# Exploring replacements in a nanobody against a Brevibacillus WYL domain protein

The target, from a WYL domain-containing protein of Brevibacillus: MKRQLQRAIQQHQYIRIIYLGSDGRTTQRTLRPIEISDDRLKAYCLTRKAPRVFVIDNILAVQSVANRHAV

The starting binder, a 120-residue nanobody: EVQLVESGGGLVQPGGSLTLSCAASGFTIRLLLMAWYRQAPGKKRELVAGVKADGSTKYMDSVKGRFTISRDNAKNSVYLQMNSLRAEDTAVYYCAAVRGTPAGNLEKYWGQGTLVTVSS

Folding the sequences together gives this model.
């Protein structure tokens, strides 16, 4: 998981994640991943149009999106 | 067509054990999040445990240390070992394949469920 997230940051890829929220619900998020620190992923959430922090243990799946952000 | 078939449910005493099995057909589970959910009477269906495509696992706090999820990609199957069962574990257990979509919603493919009853 962490290695895949680090590669997405390094390669400037958007990612789709399945995330387990604190309410026990699973949701999909589309993110521009920014930085990994202390078992957390900092990312810009494209759905919310805001920066967010995600607990990596609660990321249940990661898929890289083919298109890149920022050129 | 996607099909998930659960088995292994039954009646068991508190403190007992059961092994649930889930056989998938129509798709390979190799790259998918696979999960067990359960639905108790009068409650919403809730996540119990997930096994990620990389083999790592996530458990809800209520089952951590008692339940073990596993996947066997060669047999296209998922298992849930349930130990130290309690009355509150009584539910219909559903196997699910979960994937994200470009539309931003989740797709969940469900089995028919297998009933687990924990009663003295």

The site consists mostly of target strands, which carry the hydrophobic Ile18, Leu20 and Leu60 and the polar Thr26 and Gln28, along with a helical stretch containing Asp57 and Asn58. The starting nanobody meets it with all three binding loops (CDR1, CDR2 and CDR3) and part of its framework. Numbering runs sequentially along each chain and follows no antibody scheme.

All structures and binding outcomes here are computed, not measured. Each mutant is made from, and compared with, the best design so far, called the working design. Replacements are always in the binder.

## Thr101 to Gln

Does Thr101 to Gln in CDR3 weaken binding?

Result: Yes, it is predicted to. Thr101 hydrogen bonds through its backbone to the target's Gln28. Glutamine could in principle do the same, but the mutant cannot be placed reliably on the target, so the cause is unclear.

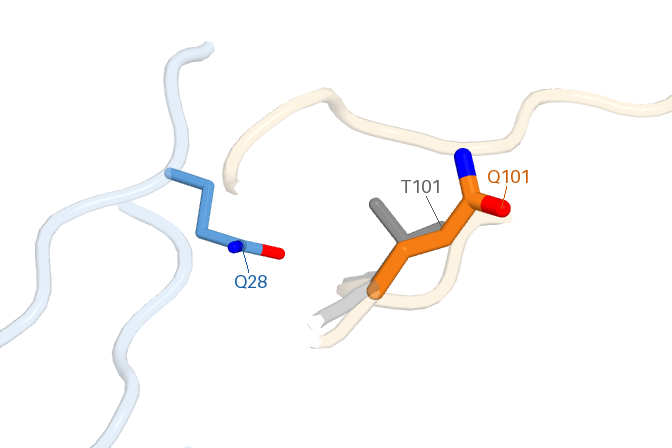
Thr101 to Gln beside the target's Gln28, with the old side chain gray, the new one orange and target residues blue. In every panel, a dashed line is a polar contact in that particular model; the text counts only contacts that most of the models share.

## Lys58 to Tyr

Would you expect Lys58 to Tyr in CDR2 to destabilise the complex?

Result: Yes, the modelled complex is likely destabilised. Lys58 lies against the target's Leu20 and Leu60 and hydrogen bonds to its Asn58. The mutant has no dependable placement; a rigid, neutral ring may be a poor substitute for a flexible chain with a charged tip.

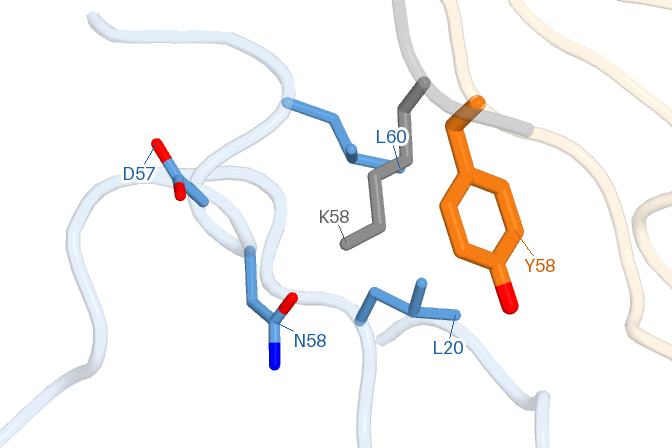
Lys58 to Tyr among the target's Leu20, Asp57, Asn58 and Leu60.

## Leu106 to Asn

What happens to binding with Leu106 to Asn in CDR3?

Result: Predicted binding drops sharply. Leu106 nestles against the target's Ile18, Thr26, Thr27 and Gln28. With asparagine, no convincing complex emerges, plausibly because a small polar amide cannot supply that hydrophobic cover.

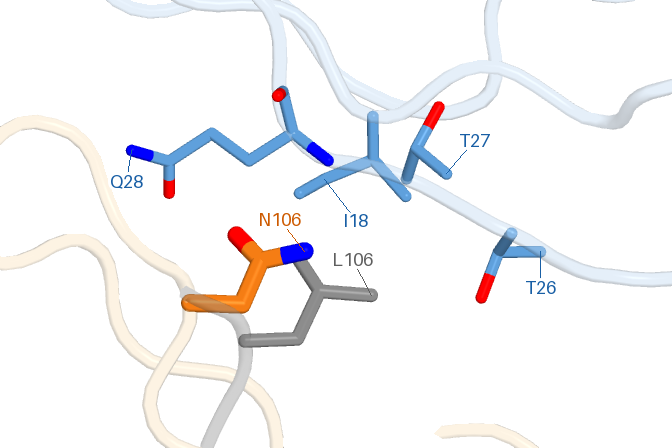
Leu106 to Asn beside the target's Ile18, Thr26, Thr27 and Gln28.

## Thr101 to Ser and Ala103 to Ser

How does a CDR3 mutant with Thr101 to Ser and Ala103 to Ser stack up against the working design?

Result: Ahead in predicted binding, and both replacements carry forward. The backbone at 101 keeps its hydrogen bond to the target's Gln28 and adds one to Arg16. Position 103 makes no lasting contact either way. The gain comes despite the binder's Lys44 nearing the target's similarly charged Arg25, and neither replacement can take the credit alone.

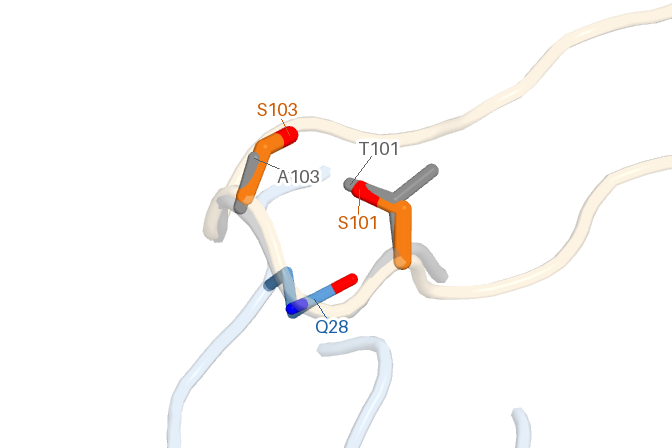
Thr101 to Ser and Ala103 to Ser, with the target's Gln28.

## Ser101 to Glu and Leu106 to Tyr

Are Ser101 to Glu and Leu106 to Tyr together expected to increase affinity?

Result: No; little change is expected, and neither is kept. Tyr106 reaches across the target's Arg16 to Ile18, Gln28 and Ala61 to Gln63, adding hydrogen bonds. Glu101, however, loses both backbone bonds and only grazes the target's Gln63. Gains and losses may cancel.

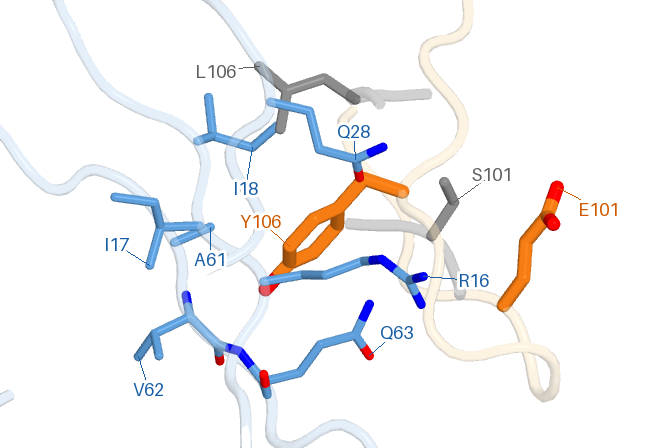
Ser101 to Glu and Leu106 to Tyr near the target's Arg16, Ile18, Gln28 and Gln63, with the old binder overlaid on the new pose.

## Ala53 to Gly

Where does the CDR2 mutant Ala53 to Gly stand relative to the working design?

Result: Behind it in predicted binding. Neither residue holds a contact with the target, though the binder's Met60 loses its packing against the target's Leu20. Glycine may loosen the loop next to Lys52, which hydrogen bonds to the target's backbone.

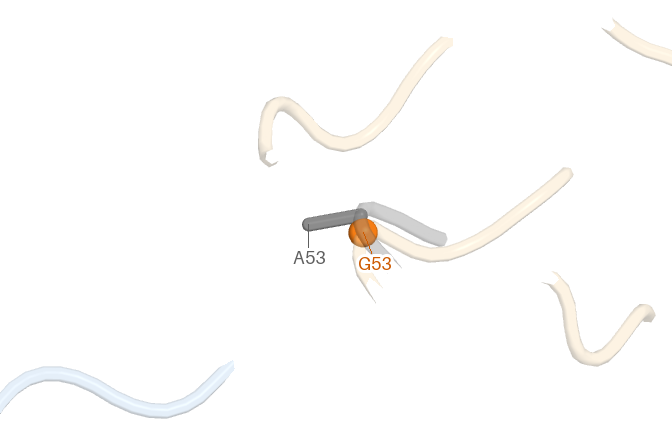
Ala53 to Gly, with no target residue close enough to draw.

## Ser101 to Thr

Does Ser101 to Thr weaken binding?

Result: No, predicted binding looks unaffected, and serine stays. Both residues make backbone hydrogen bonds to the target's Arg16 and Gln28, so the earlier gain apparently does not require serine here.

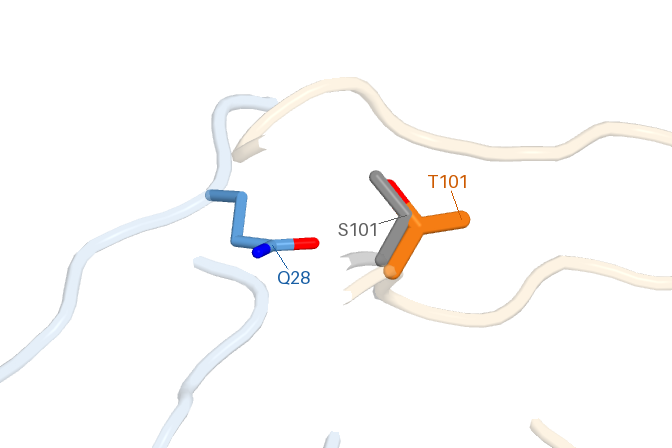
Ser101 to Thr beside the target's Gln28.

## Asp54 to Ile

Would you expect Asp54 to Ile in CDR2 to destabilise the complex?

Result: Yes, a less stable complex is predicted. Both residues merely brush the target's Met1, so contacts do not explain the loss. Aspartate may simply suit this loop better than a branched, hydrophobic residue.

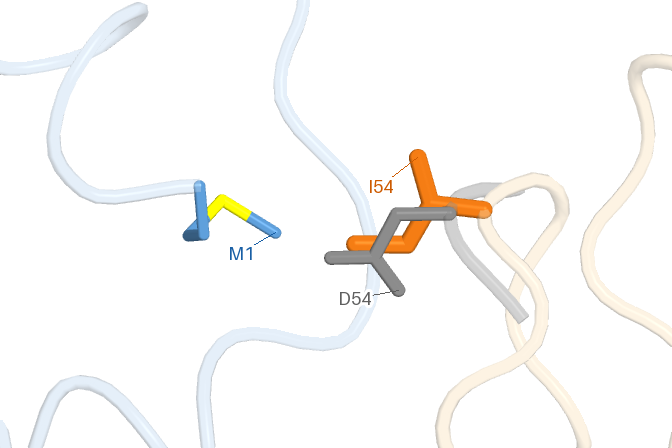
Asp54 to Ile near the target's Met1.

## Lys58 to Asn

What happens to binding in the Lys58 to Asn mutant?

Result: It is predicted to go down. In this working design, Lys58 adds a salt bridge with the target's Asp57 to its earlier contacts. The mutant's position on the target is uncertain, but asparagine lacks the charge and probably the reach to do the same job.

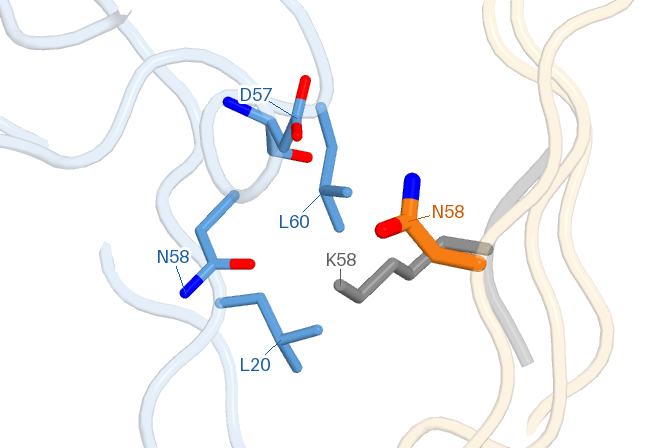
Lys58 to Asn among the target's Leu20, Asp57, Asn58 and Leu60.

## Lys52 to Leu and Lys58 to His

How does a CDR2 mutant with Lys52 to Leu and Lys58 to His compare with the working design?

Result: Far behind in predicted binding, with no trustworthy bound arrangement. Lys52 hydrogen bonds to the backbone of the target's Asp57 and Ile59 and rests on Leu60. A leucine side chain cannot make those bonds, and the mostly neutral histidine is unlikely to preserve Lys58's salt bridge. Either or both could be responsible.

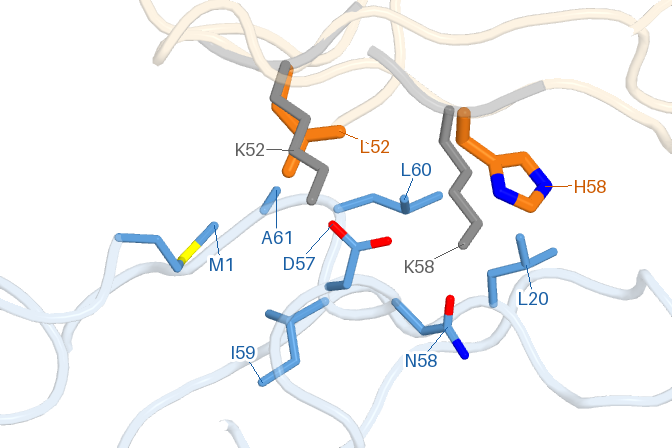
Lys52 to Leu and Lys58 to His, overlaid on the earlier pose, near the target's Leu20 and Asp57 to Leu60.

## Gly100 to Tyr

Is Gly100 to Tyr in CDR3 expected to increase affinity?

Result: No; a large decrease is expected. Gly100 sits just within reach of the target's Arg16, Ile18 and Gln28. The mutant finds no clear fit, suggesting that there is no room for a ring or that the loop needs glycine's backbone freedom.

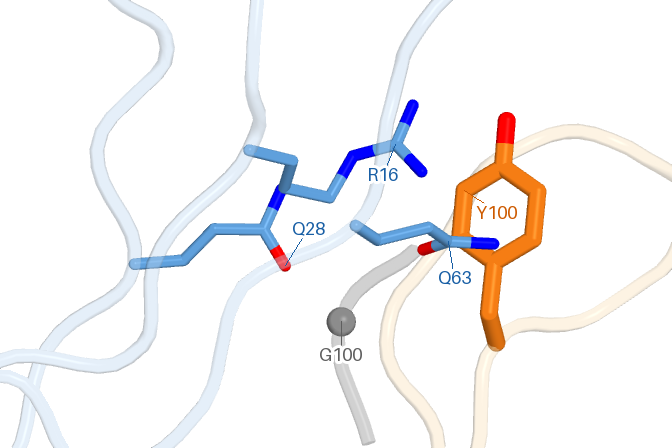
Gly100 to Tyr, overlaid on the earlier pose, with the target's Arg16, Gln28 and Gln63.

## Lys108 to Ala

Where does the CDR3 mutant Lys108 to Ala stand relative to the working design?

Result: Far ahead in predicted binding, and it becomes the working design. Lys108 only skims the target's Thr26, and alanine makes no lasting contact, but the binder shifts. Its Leu33, Tyr37 and Lys44 gain packing against the target's Ala61, Thr26 and Arg25, respectively, while its Leu33, Met60 and Ser101 lose contacts with the target's Ile18, Leu20 and Gln28. Removing a long, positive side chain may let the nanobody settle better on this arginine-bearing surface.

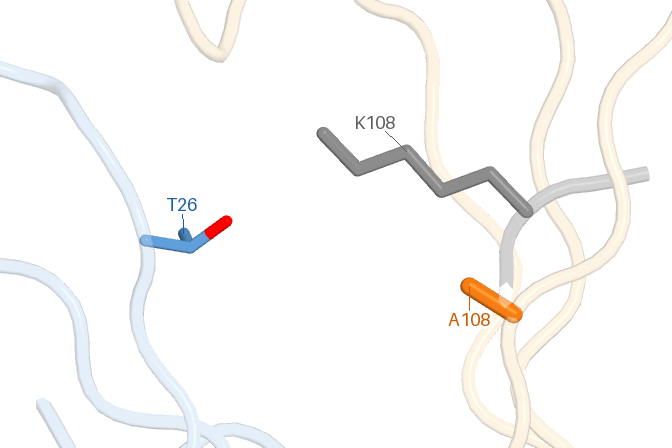
Lys108 to Ala near the target's Thr26.

## Gly104 to Leu

Does Gly104 to Leu in CDR3 weaken binding?

Result: Yes, according to the prediction. Glycine lightly touches the target's Arg16 and Gln63 to Val65, whereas leucine leans on Val65 and makes a backbone hydrogen bond to Arg16. These added contacts do not explain the decline, which may reflect strain in the loop.

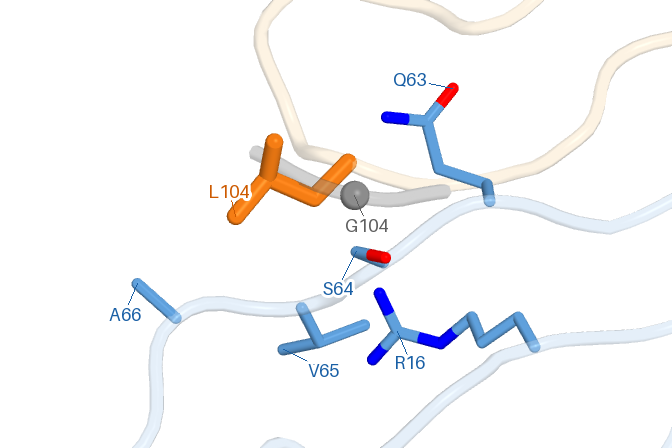
Gly104 to Leu beside the target's Arg16 and Gln63 to Ala66.

## Lys52 to Met

Would you expect Lys52 to Met to destabilise the complex?

Result: Yes, strong destabilisation is predicted, and the mutant cannot be positioned with confidence. Methionine resembles lysine in length but has no amino group to offer the backbone of the target's Asp57 and Ile59. That charged tip therefore seems important.

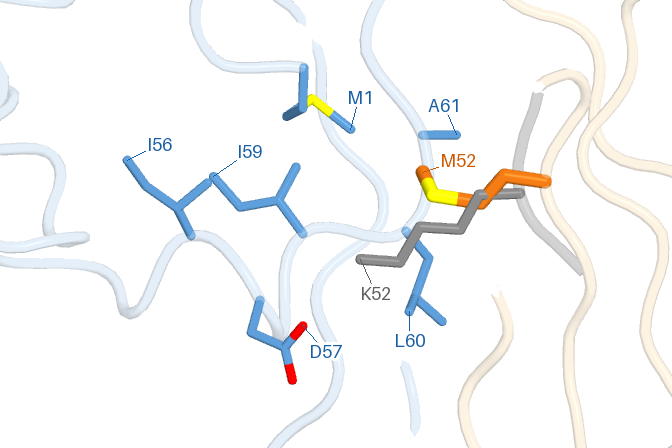
Lys52 to Met, overlaid on the earlier pose, near the target's Asp57, Ile59 and Leu60.

## Ile29 to Thr

What happens to binding with Ile29 to Thr in CDR1?

Result: Predicted binding goes up, and Thr29 joins the working design. Neither residue steadily touches the target. Elsewhere, the binder's Leu106 trades packing against the target's Gln63 for Gln28, and the binder's Leu33 leaves the target's Ala61. The effect appears indirect, with no clear explanation in the contacts.

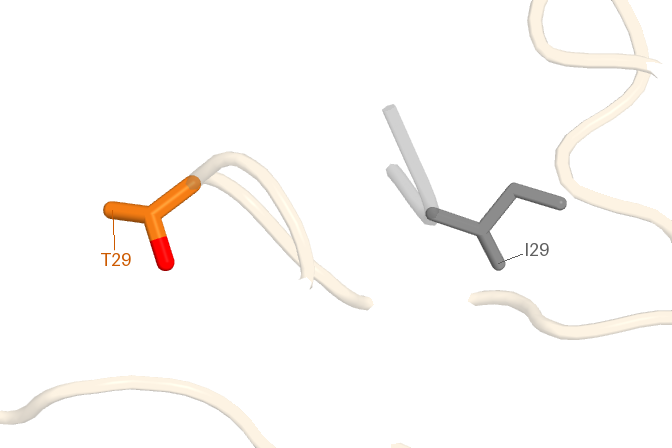
Ile29 to Thr, with the old binder overlaid on the new pose and no target residue close enough to draw.

## Ser101 to Thr, alongside Thr29 and Ala108

How does Ser101 to Thr stack up against the present working design?

Result: Roughly level in predicted binding, so serine remains. The backbone at 101 now hydrogen bonds to the target's Gln63, with or without threonine's extra methyl group.

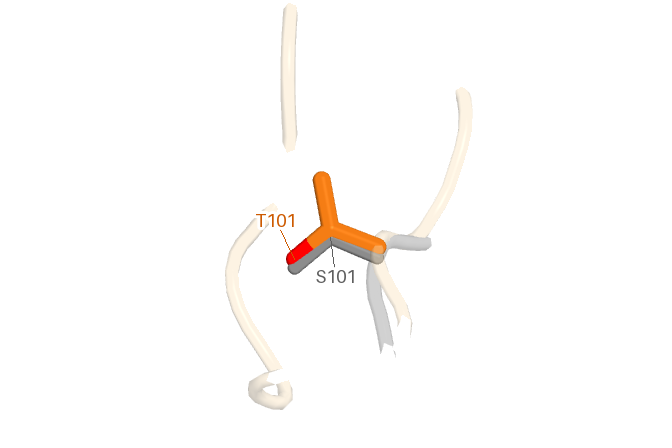
Ser101 to Thr, with no target residue close enough to draw.

## Lys58 to Arg

Is Lys58 to Arg expected to increase affinity?

Result: No; it is expected to stay about the same, and lysine is retained. Arginine preserves the packing against the target's Leu20 and Leu60, the salt bridge to Asp57 and the hydrogen bond to Asn58. Given the losses with tyrosine and asparagine, length combined with positive charge appears to be what counts.

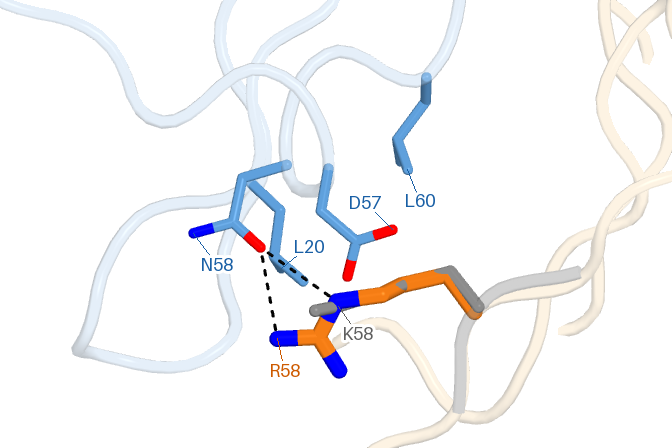
Lys58 to Arg among the target's Leu20, Asp57, Asn58 and Leu60.

## Ser103 to Ala

Where does Ser103 to Ala stand relative to the working design?

Result: About level in predicted binding, and serine stays. Serine grazes the target's Arg16, while alanine grazes both Arg16 and Val65. Undoing either of the paired serines singly thus costs little in the designs tested, leaving their joint gain unexplained.

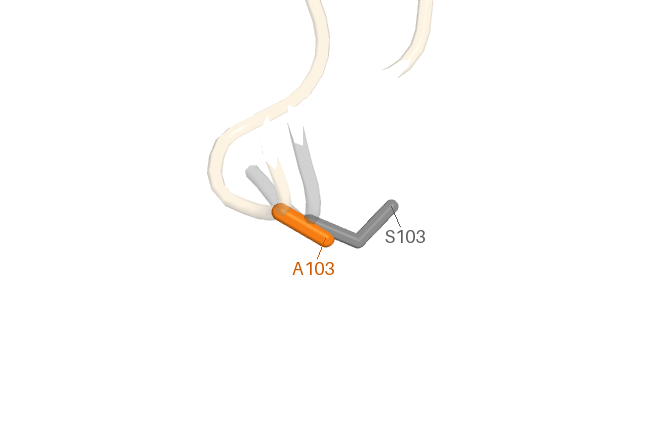
Ser103 to Ala, with no target residue close enough to draw.

## Asn105 to Ser

Does Asn105 to Ser in CDR3 weaken binding?

Result: No, computed binding looks unaffected, and asparagine is kept. Both residues hydrogen bond to the target's Arg16, suggesting that either small polar side chain will serve.

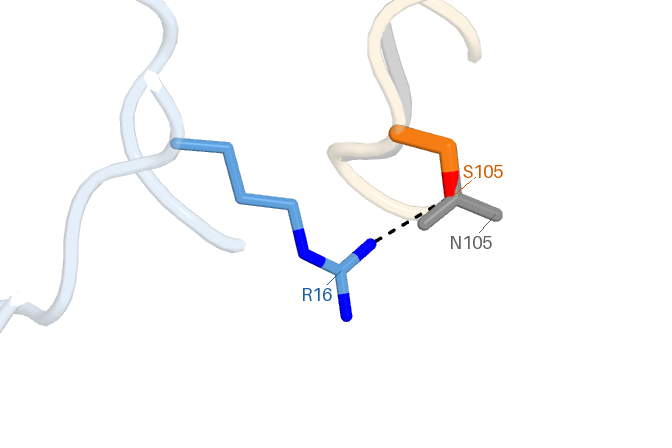
Asn105 to Ser beside the target's Arg16.

## The final design and what this target wants

The best design overall combines Ile29 to Thr, Thr101 to Ser, Ala103 to Ser and Lys108 to Ala. It is predicted to bind far better than the starting nanobody, and its interface is modelled with confidence.

Its sequence: EVQLVESGGGLVQPGGSLTLSCAASGFTTRLLLMAWYRQAPGKKRELVAGVKADGSTKYMDSVKGRFTISRDNAKNSVYLQMNSLRAEDTAVYYCAAVRGSPSGNLEAYWGQGTLVTVSS

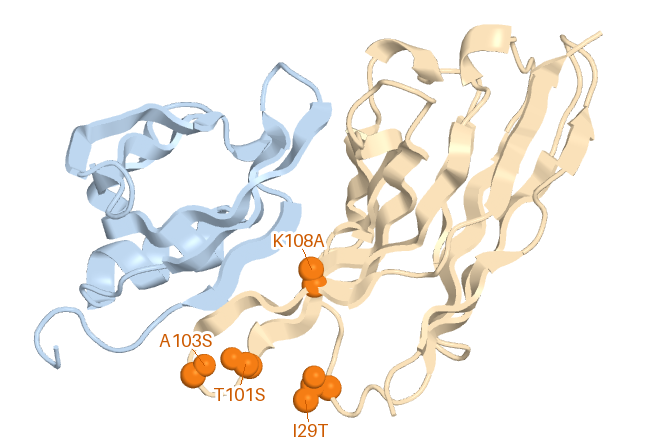
The final complex, with the target pale blue, the binder pale orange and side chains that differ from the start as orange spheres.

The predictions favor two long, positive side chains in CDR2. The binder's Lys52 bonds to the backbone of the target's Asp57 and Ile59, while lysine or arginine at binder position 58 covers the target's Leu20 and Leu60. In the final complex, both positions form salt bridges with the target's Asp57.

In CDR3, they favor a sizeable hydrophobic residue at 106 against the target's Ile18: leucine, or possibly tyrosine, which was tried only alongside Glu101. Serine or threonine suits binder position 101, and asparagine or serine suits 105. The binder's Leu33, Tyr37, Lys44 and Leu47 complete the interface, though their preferences are untested.

Away from the main contacts, the predictions prefer alanine to lysine at binder position 108 and threonine to isoleucine at 29. They argue against neutral replacements for the binder's Lys52 and Lys58, asparagine at 106, glutamine at 101, glycine at 53 and isoleucine at 54. They also disfavor bulky replacements for Gly100 and Gly104, even when, as at 104, the larger residue adds contacts.